# Mutations in a minibinder against a DUF497 protein

The target is a DUF497-containing protein from Alphaproteobacteria, or possibly one domain of it: MFLTEFEWDESKRLSNIDKHGIDFEDAIEVFLSPLIVAARSMGDEERHIAVGTAAGHVIAVVYTMRSGRCRVISARKARTNERKAYHAQVLGRHSSGTNGLEQG

The starting minibinder has 88 residues: QKKKKKKDDDDDDDFDDFFDDDDDEFKKNRPLNFALILLLIKFYYKKLKRGGKISKRKLNKILKVLKKYSKFNPAFRKYYKLFMKAIQ

The two are predicted to dock like this:
Amino acid sequence: MFLTEFEWDESKRLSNIDKHGIDFEDAIEVFLSPLIVAARSMGDEERHIAVGTAAGHVIAVVYTMRSGRCRVISARKARTNERKAYHAQVLGRHSSGTNGLEQG
Amino acid sequence: QKKKKKKDDDDDDDFDDFFDDDDDEFKKNRPLNFALILLLIKFYYKKLKRGGKISKRKLNKILKVLKKYSKFNPAFRKYYKLFMKAIQ
Repeated sequence: MFLTEFEWDESKRLSNIDKHGIDFEDAIEVFLSPLIVAARSMGDEERHIAVGTAAGHVIAVVYTMRSGRCRVISARKARTNERKAYHAQVLGRHSSGTNGLEQG
Repeated sequence: QKKKKKKDDDDDDDFDDFFDDDDDEFKKNRPLNFALILLLIKFYYKKLKRGGKISKRKLNKILKVLKKYSKFNPAFRKYYKLFMKAIQ
């Protein structure tokens, strides 16, 4: 399935910068690296929360996919539990071999 | 510790109601979601074509990812060439 564009409400992008110090244009950087994701249904659509890295920090990004578009809804710094889950699932065992403690 | 939530701004766009203390199980994404990465690549490529600013750090990260997977995916190879032309 091909996605066609990222989108967001400009007012929400600006308020997210003001409140959390994170620009949606920078938040989508998390998709360049391994990440963990959760999903939950909200009405007619699924919303996803991705936990990953941007500019050396672990952040959480809420987004939805609809009609080939990825809509960014919110972004904030990851909570302590989210950061621990990210490190455990991505950095501690992220190798193609799945041998667990490959370390490198 | 339960703290009251702030509501003075709307940056809590269902964030806490959506993924509060009742966290859904986070699933490992496969190491890369190529569709989302290509979408991100297209977004930044369009920005470059329109004369928009992209930091050198971000460009280097994009190029590194494109180069890494260019041997395995023709779309990554295509965008690697496009980015290299656009930044020269």

Binder helices 2 and 3 lie across a hydrophobic target patch (L3, F6, I28, F31, L32) with an acidic rim (E25, D26, E29). Binder helix 1 and the following loop reach the target's strands, around I36, V37, A38, R47 and I49. All structures and outcomes here come from computation, not from experiment. Each candidate mutates the parent, the best binder so far, and is compared with it.

1. F18M with F26M leaves predicted binding about the same. In helix 1, F18 rests against target R40 and R47, whereas methionine only grazes R40. At loop position 26, methionine keeps target I36 and A38 but loses V37, I49 and V51. The binder shifts and its D17 gains a salt bridge to target R79, which may offset the losses. The starting design remains the parent.

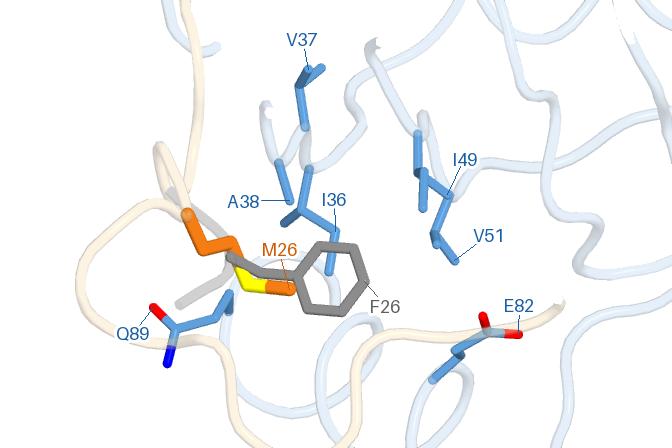
F26M, with the old side chain in gray, the new one in orange, and target residues including I36, V37, A38, I49 and V51 in blue. Dashes in these pictures mark polar contacts in a single prediction; the text follows the consensus of the predictions, so the two can differ.

2. L36V with K61E underperforms in silico and is dropped. In helix 2, valine retains target L3 and F31 but no longer reaches M65 and C70. In helix 3, K61E replaces a salt bridge to target E29 with a like charge. Poorer hydrophobic filling, repulsion or both could be responsible.

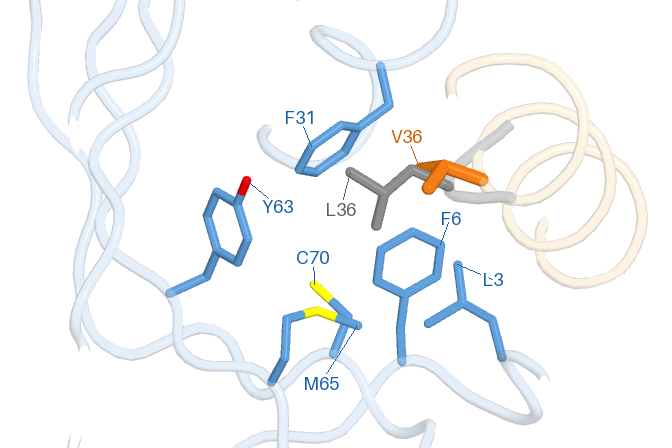
L36V among target L3, F31, M65 and C70.

3. L39Q with R57Y is predicted to bind far more weakly and is discarded. In the parent, L39 of helix 2 lies along target L3 through F6, and R57 of helix 3 pairs with target E29. The candidate has no reliably modelled placement, so its contacts are unknown. Making a hydrophobic contact polar while removing a salt bridge is a plausible cause, but neither mutation is isolated.

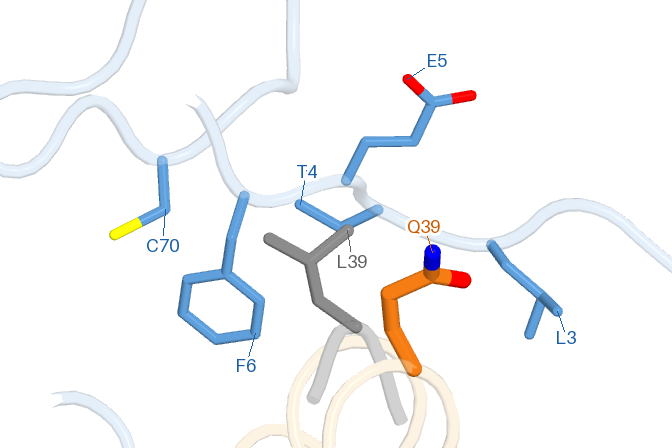
L39Q with target L3, T4, E5 and F6.

4. K27T with K58R outperforms the parent in silico and replaces it. Loop residue 27 keeps its backbone hydrogen bond to target V37. In helix 3, K58 pairs only with target D26, while arginine's broad guanidinium group bridges D26 and E29. Binder K28 also ceases to sit near the like charge of target R93. Better charge matching probably helps, though the gain belongs to the pair.

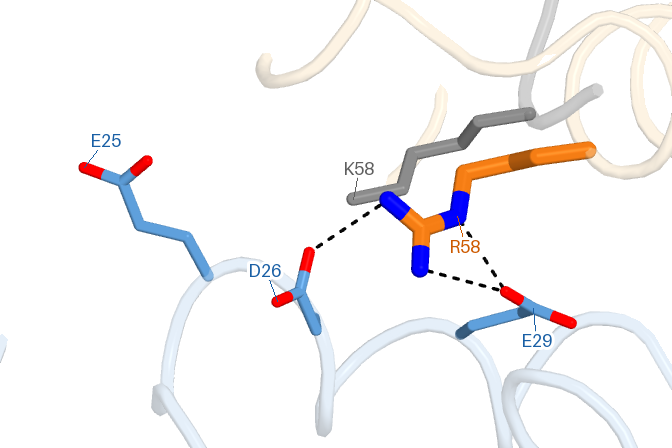
K58R beside target E25, D26 and E29.

5. Weaker binding is predicted for D10E with A35L, so neither is kept. Loop residue 10 has no stable target contact with either side chain. In helix 2, A35 touches target L3, and the larger leucine loses that contact. Binder F19 also trades target E82 for R40. These small changes do not clearly explain the decline.

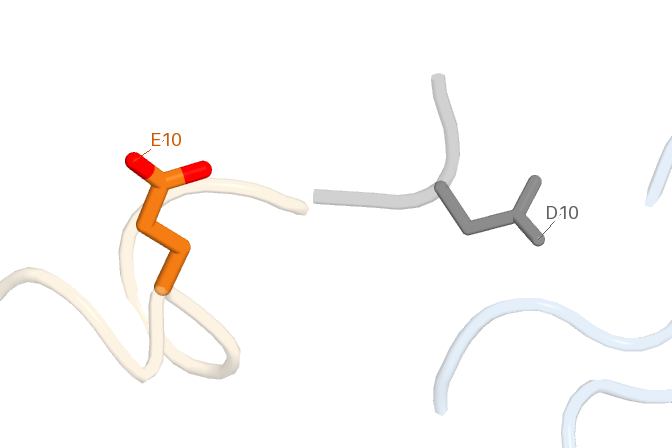
D10E, with the old binder laid onto the new pose and no target residue close enough to draw.

6. F26Y with L40A is predicted to bind more tightly and becomes the parent. Loop Y26 keeps target I36, V37, A38 and V51, exchanging E82 and Q89 for A85. In helix 2, A40 retains target F6 and L32 but gives up I28, E29 and F31. Nearby, binder Y44 gains contact with target E29 and L32, including a hydrogen bond to the E29 backbone. Alanine may let the helix settle closer, although either mutation could supply the benefit.

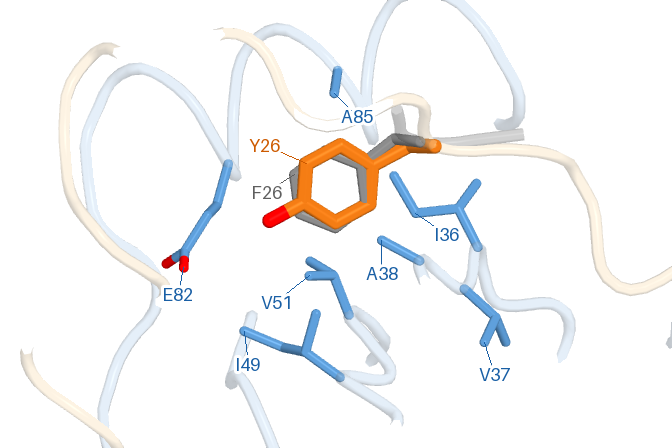
F26Y with target I36, V37, A38, V51 and A85.

7. D14F with R30K performs on a par with the parent in silico and is not adopted. In helix 1, D14 forms a salt bridge to target R47; phenylalanine instead lies against R40, M42 and R47, perhaps an even exchange of charge pairing for packing. Loop residue 30 makes no lasting contact either way.

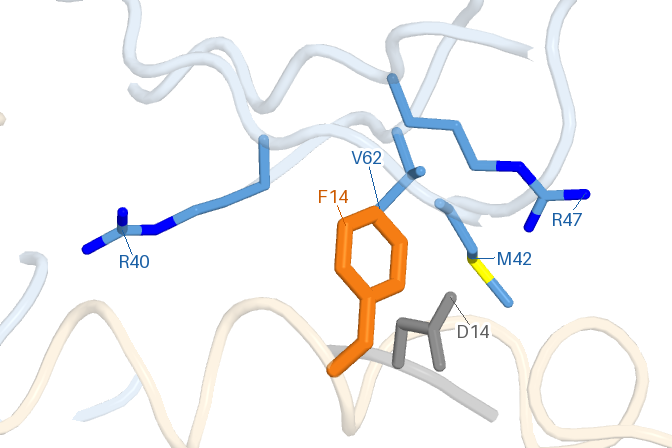
D14F near target R40, M42 and R47, with the old binder laid onto the new pose.

8. A35E with L39A makes little difference to predicted binding, and the parent stays. Both helix 2 positions lose target L3: E35 only brushes T4, while A39 keeps T4 and F6. The binder shifts, pairing its D13 with target K12 and its K42 with target E5. These salt bridges may compensate, and leucine at 39 appears dispensable in this setting.

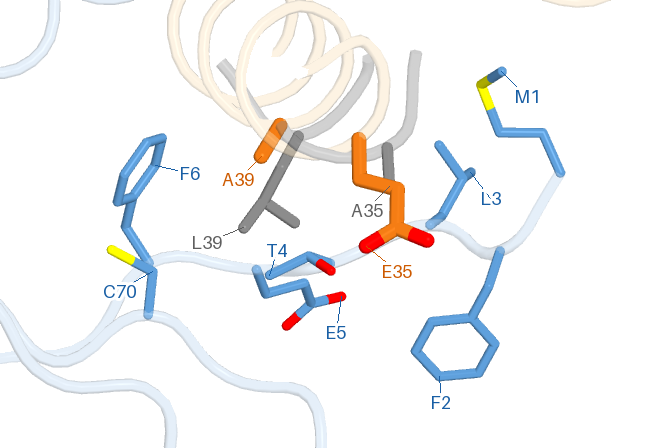
L39A and A35E alongside target M1 through F6 and C70.

9. With F15D and L32A, predicted binding holds steady, and neither is carried forward. In helix 1, F15 touches target V62, whereas aspartate hydrogen-bonds to target S74, suggesting that this spot accepts polar as well as nonpolar contact. The binder's own residue 32, in a loop, has no stable target partner before or after.

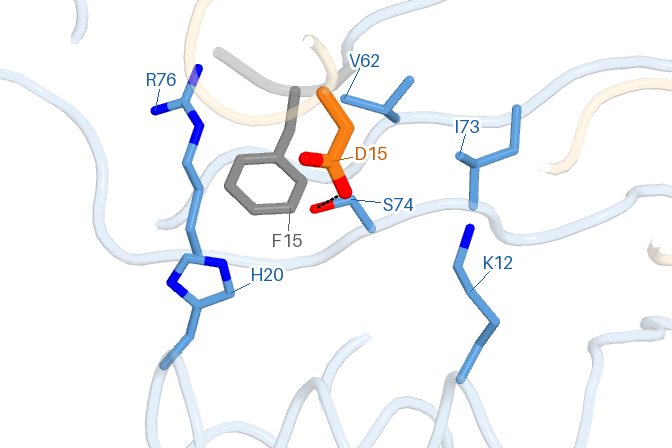
F15D near target V62, I73, S74 and R76.

10. F19L with T27I roughly matches the parent in silico and is set aside. Both positions are in a loop. L19 keeps target E82 and adds I49, while residue 27 only skims the target in either form. Binder D10 and D23 gain salt bridges to target R47 and R40, respectively, but binder Y26 loses target I36, so the changes may cancel.

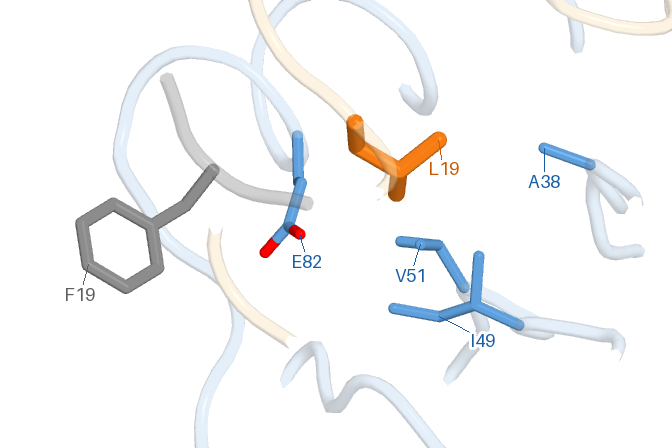
F19L near target A38, I49, V51 and E82, with the old binder superimposed on the new pose.

11. D12L with K61H is predicted to bind about as tightly as the parent, which is retained. Loop residue 12 loses a faint contact with target K12. In helix 3, histidine gives up the salt bridge to target E29 but keeps L32 and the hydrogen bond to S33. That bridge seems expendable here, possibly because the binder shifts and its D24 pairs with target R40.

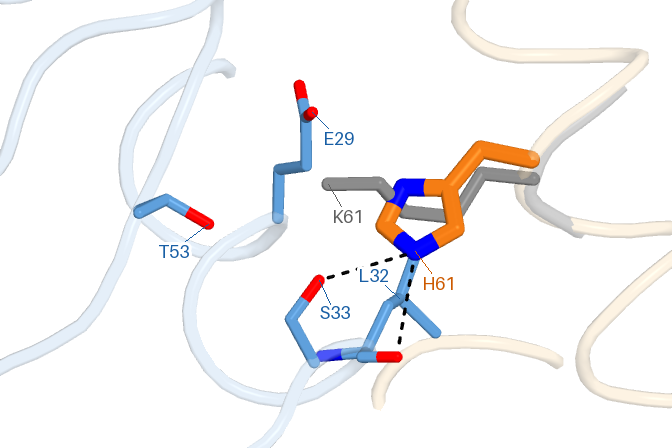
K61H beside target E29, L32, S33 and T53.

12. The candidate carrying I41A and I62F underperforms in silico and is dropped. In helix 2, alanine loses the light touch of I41 on target L32. In helix 3, phenylalanine contacts that same leucine, as I62 does. Binder Y44 also loses target E29 and L32. Resizing both isoleucines may disturb how the helices fit together, but the contacts alone do not establish a cause.

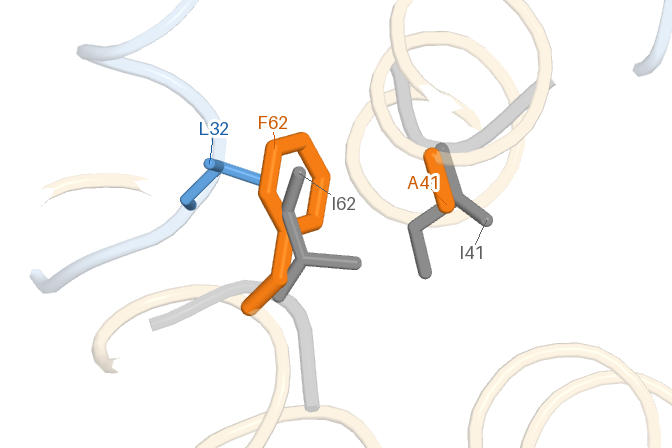
I62F and I41A with target L32.

13. D14H with K42Q brings no appreciable change in silico, leaving the parent in place. In helix 1, histidine forfeits the salt bridge to target R47, which suggests that this bridge contributes little. In helix 2, glutamine preserves lysine's hydrogen bond to the target T4 backbone, an interaction that needs no charge.

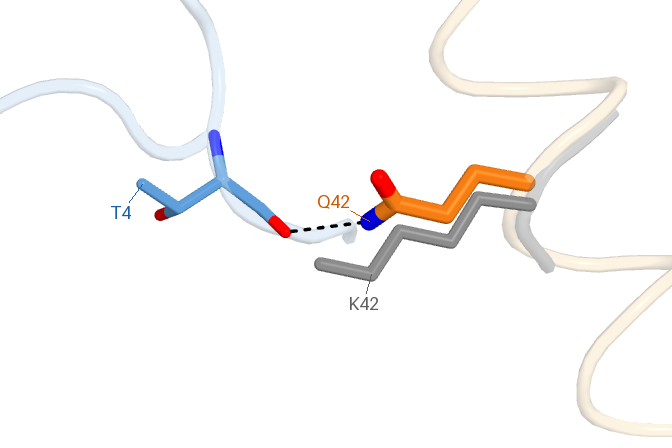
K42Q beside target T4.

14. For D17V with L36F, predicted affinity is similar, and the parent is kept. In helix 1, residue 17 loses a marginal contact with target R40. In helix 2, F36 retains target L3, F31 and C70 and swaps M65 for Y63 as the binder shifts. This hydrophobic pocket apparently accommodates a ring without rewarding it.

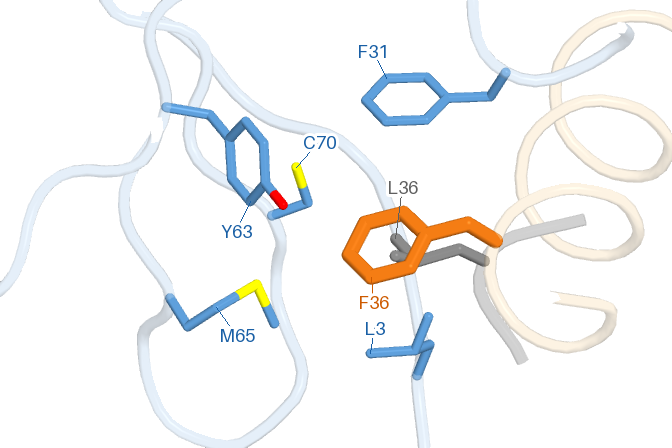
L36F among target L3, F31, Y63, M65 and C70.

15. D10T with K68Y comes out about level in silico and is not taken forward. In this parent, loop D10 pairs with target R71 but also sits against the like-charged target D9. Threonine loses both as the binder shifts, so attraction and repulsion may disappear together. Residue 68 in helix 3 has no persistent target contact in either form.

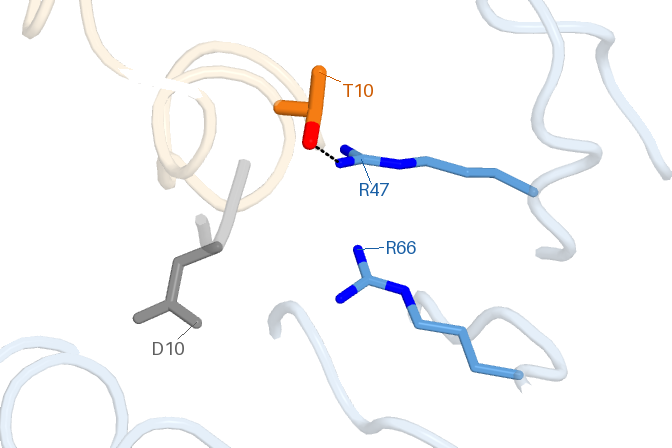
D10T with target R47 and R66, the old binder laid onto the new pose.

16. R30S with Y44N leaves predicted binding essentially unchanged, and the parent stands. Loop residue 30 still lacks a stable partner. In helix 2, Y44 hydrogen-bonds to the backbone of target E25 and E29 and lies against I28, E29 and L32; asparagine maintains none of this. The contacts do not explain why the loss is tolerated.

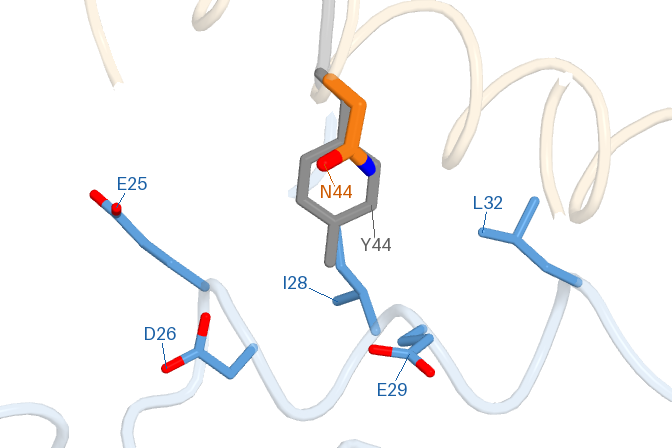
Y44N with target E25, D26, I28, E29 and L32.

The best design overall is candidate 6. It carries F26Y, K27T, L40A and K58R, and it far outperforms the starting design in silico, with a confidently modelled interface.

Final sequence: QKKKKKKDDDDDDDFDDFFDDDDDEYTKNRPLNFALILLAIKFYYKKLKRGGKISKRRLNKILKVLKKYSKFNPAFRKYYKLFMKAIQ

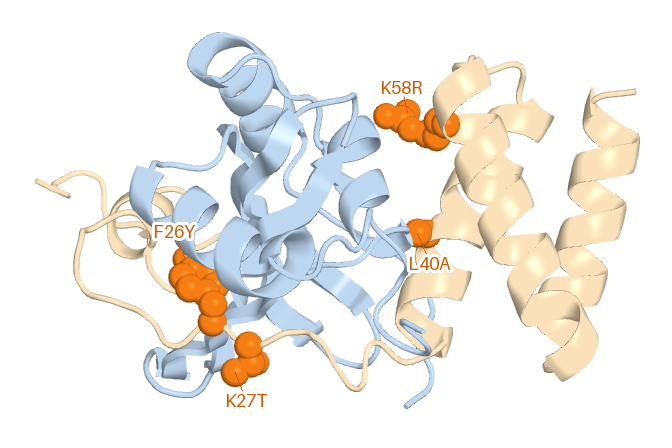
The final complex, with the target in pale blue, the binder in pale orange and the side chains that differ from the start as orange spheres.

## What the target wants from a binder

The predictions favor a hydrophobic helix 2 face over the target's nonpolar patch. Binder position 36 suits leucine or phenylalanine, position 39 leucine or alanine, and position 40 a small side chain. Binder F43, never mutated, covers target F6, W8 and I28. Against the target's strands, the favored loop has an aromatic Y26 followed by T27.

Along the acidic rim, the models favor positive side chains: binder R58 spans target D26 and E29, supported by binder K47, R57 and K61. Because R58 arrives with T27, and A40 with Y26, the evidence supports these as pairs.

The combinations to avoid are a shorter residue 36 with an acidic 61, A35L with D10E, I41A with I62F, and above all a polar 39 with loss of the charge at 57. Helix 1 and even the well-connected Y44 tolerate the substitutions tried, so a visible contact does not necessarily add predicted affinity.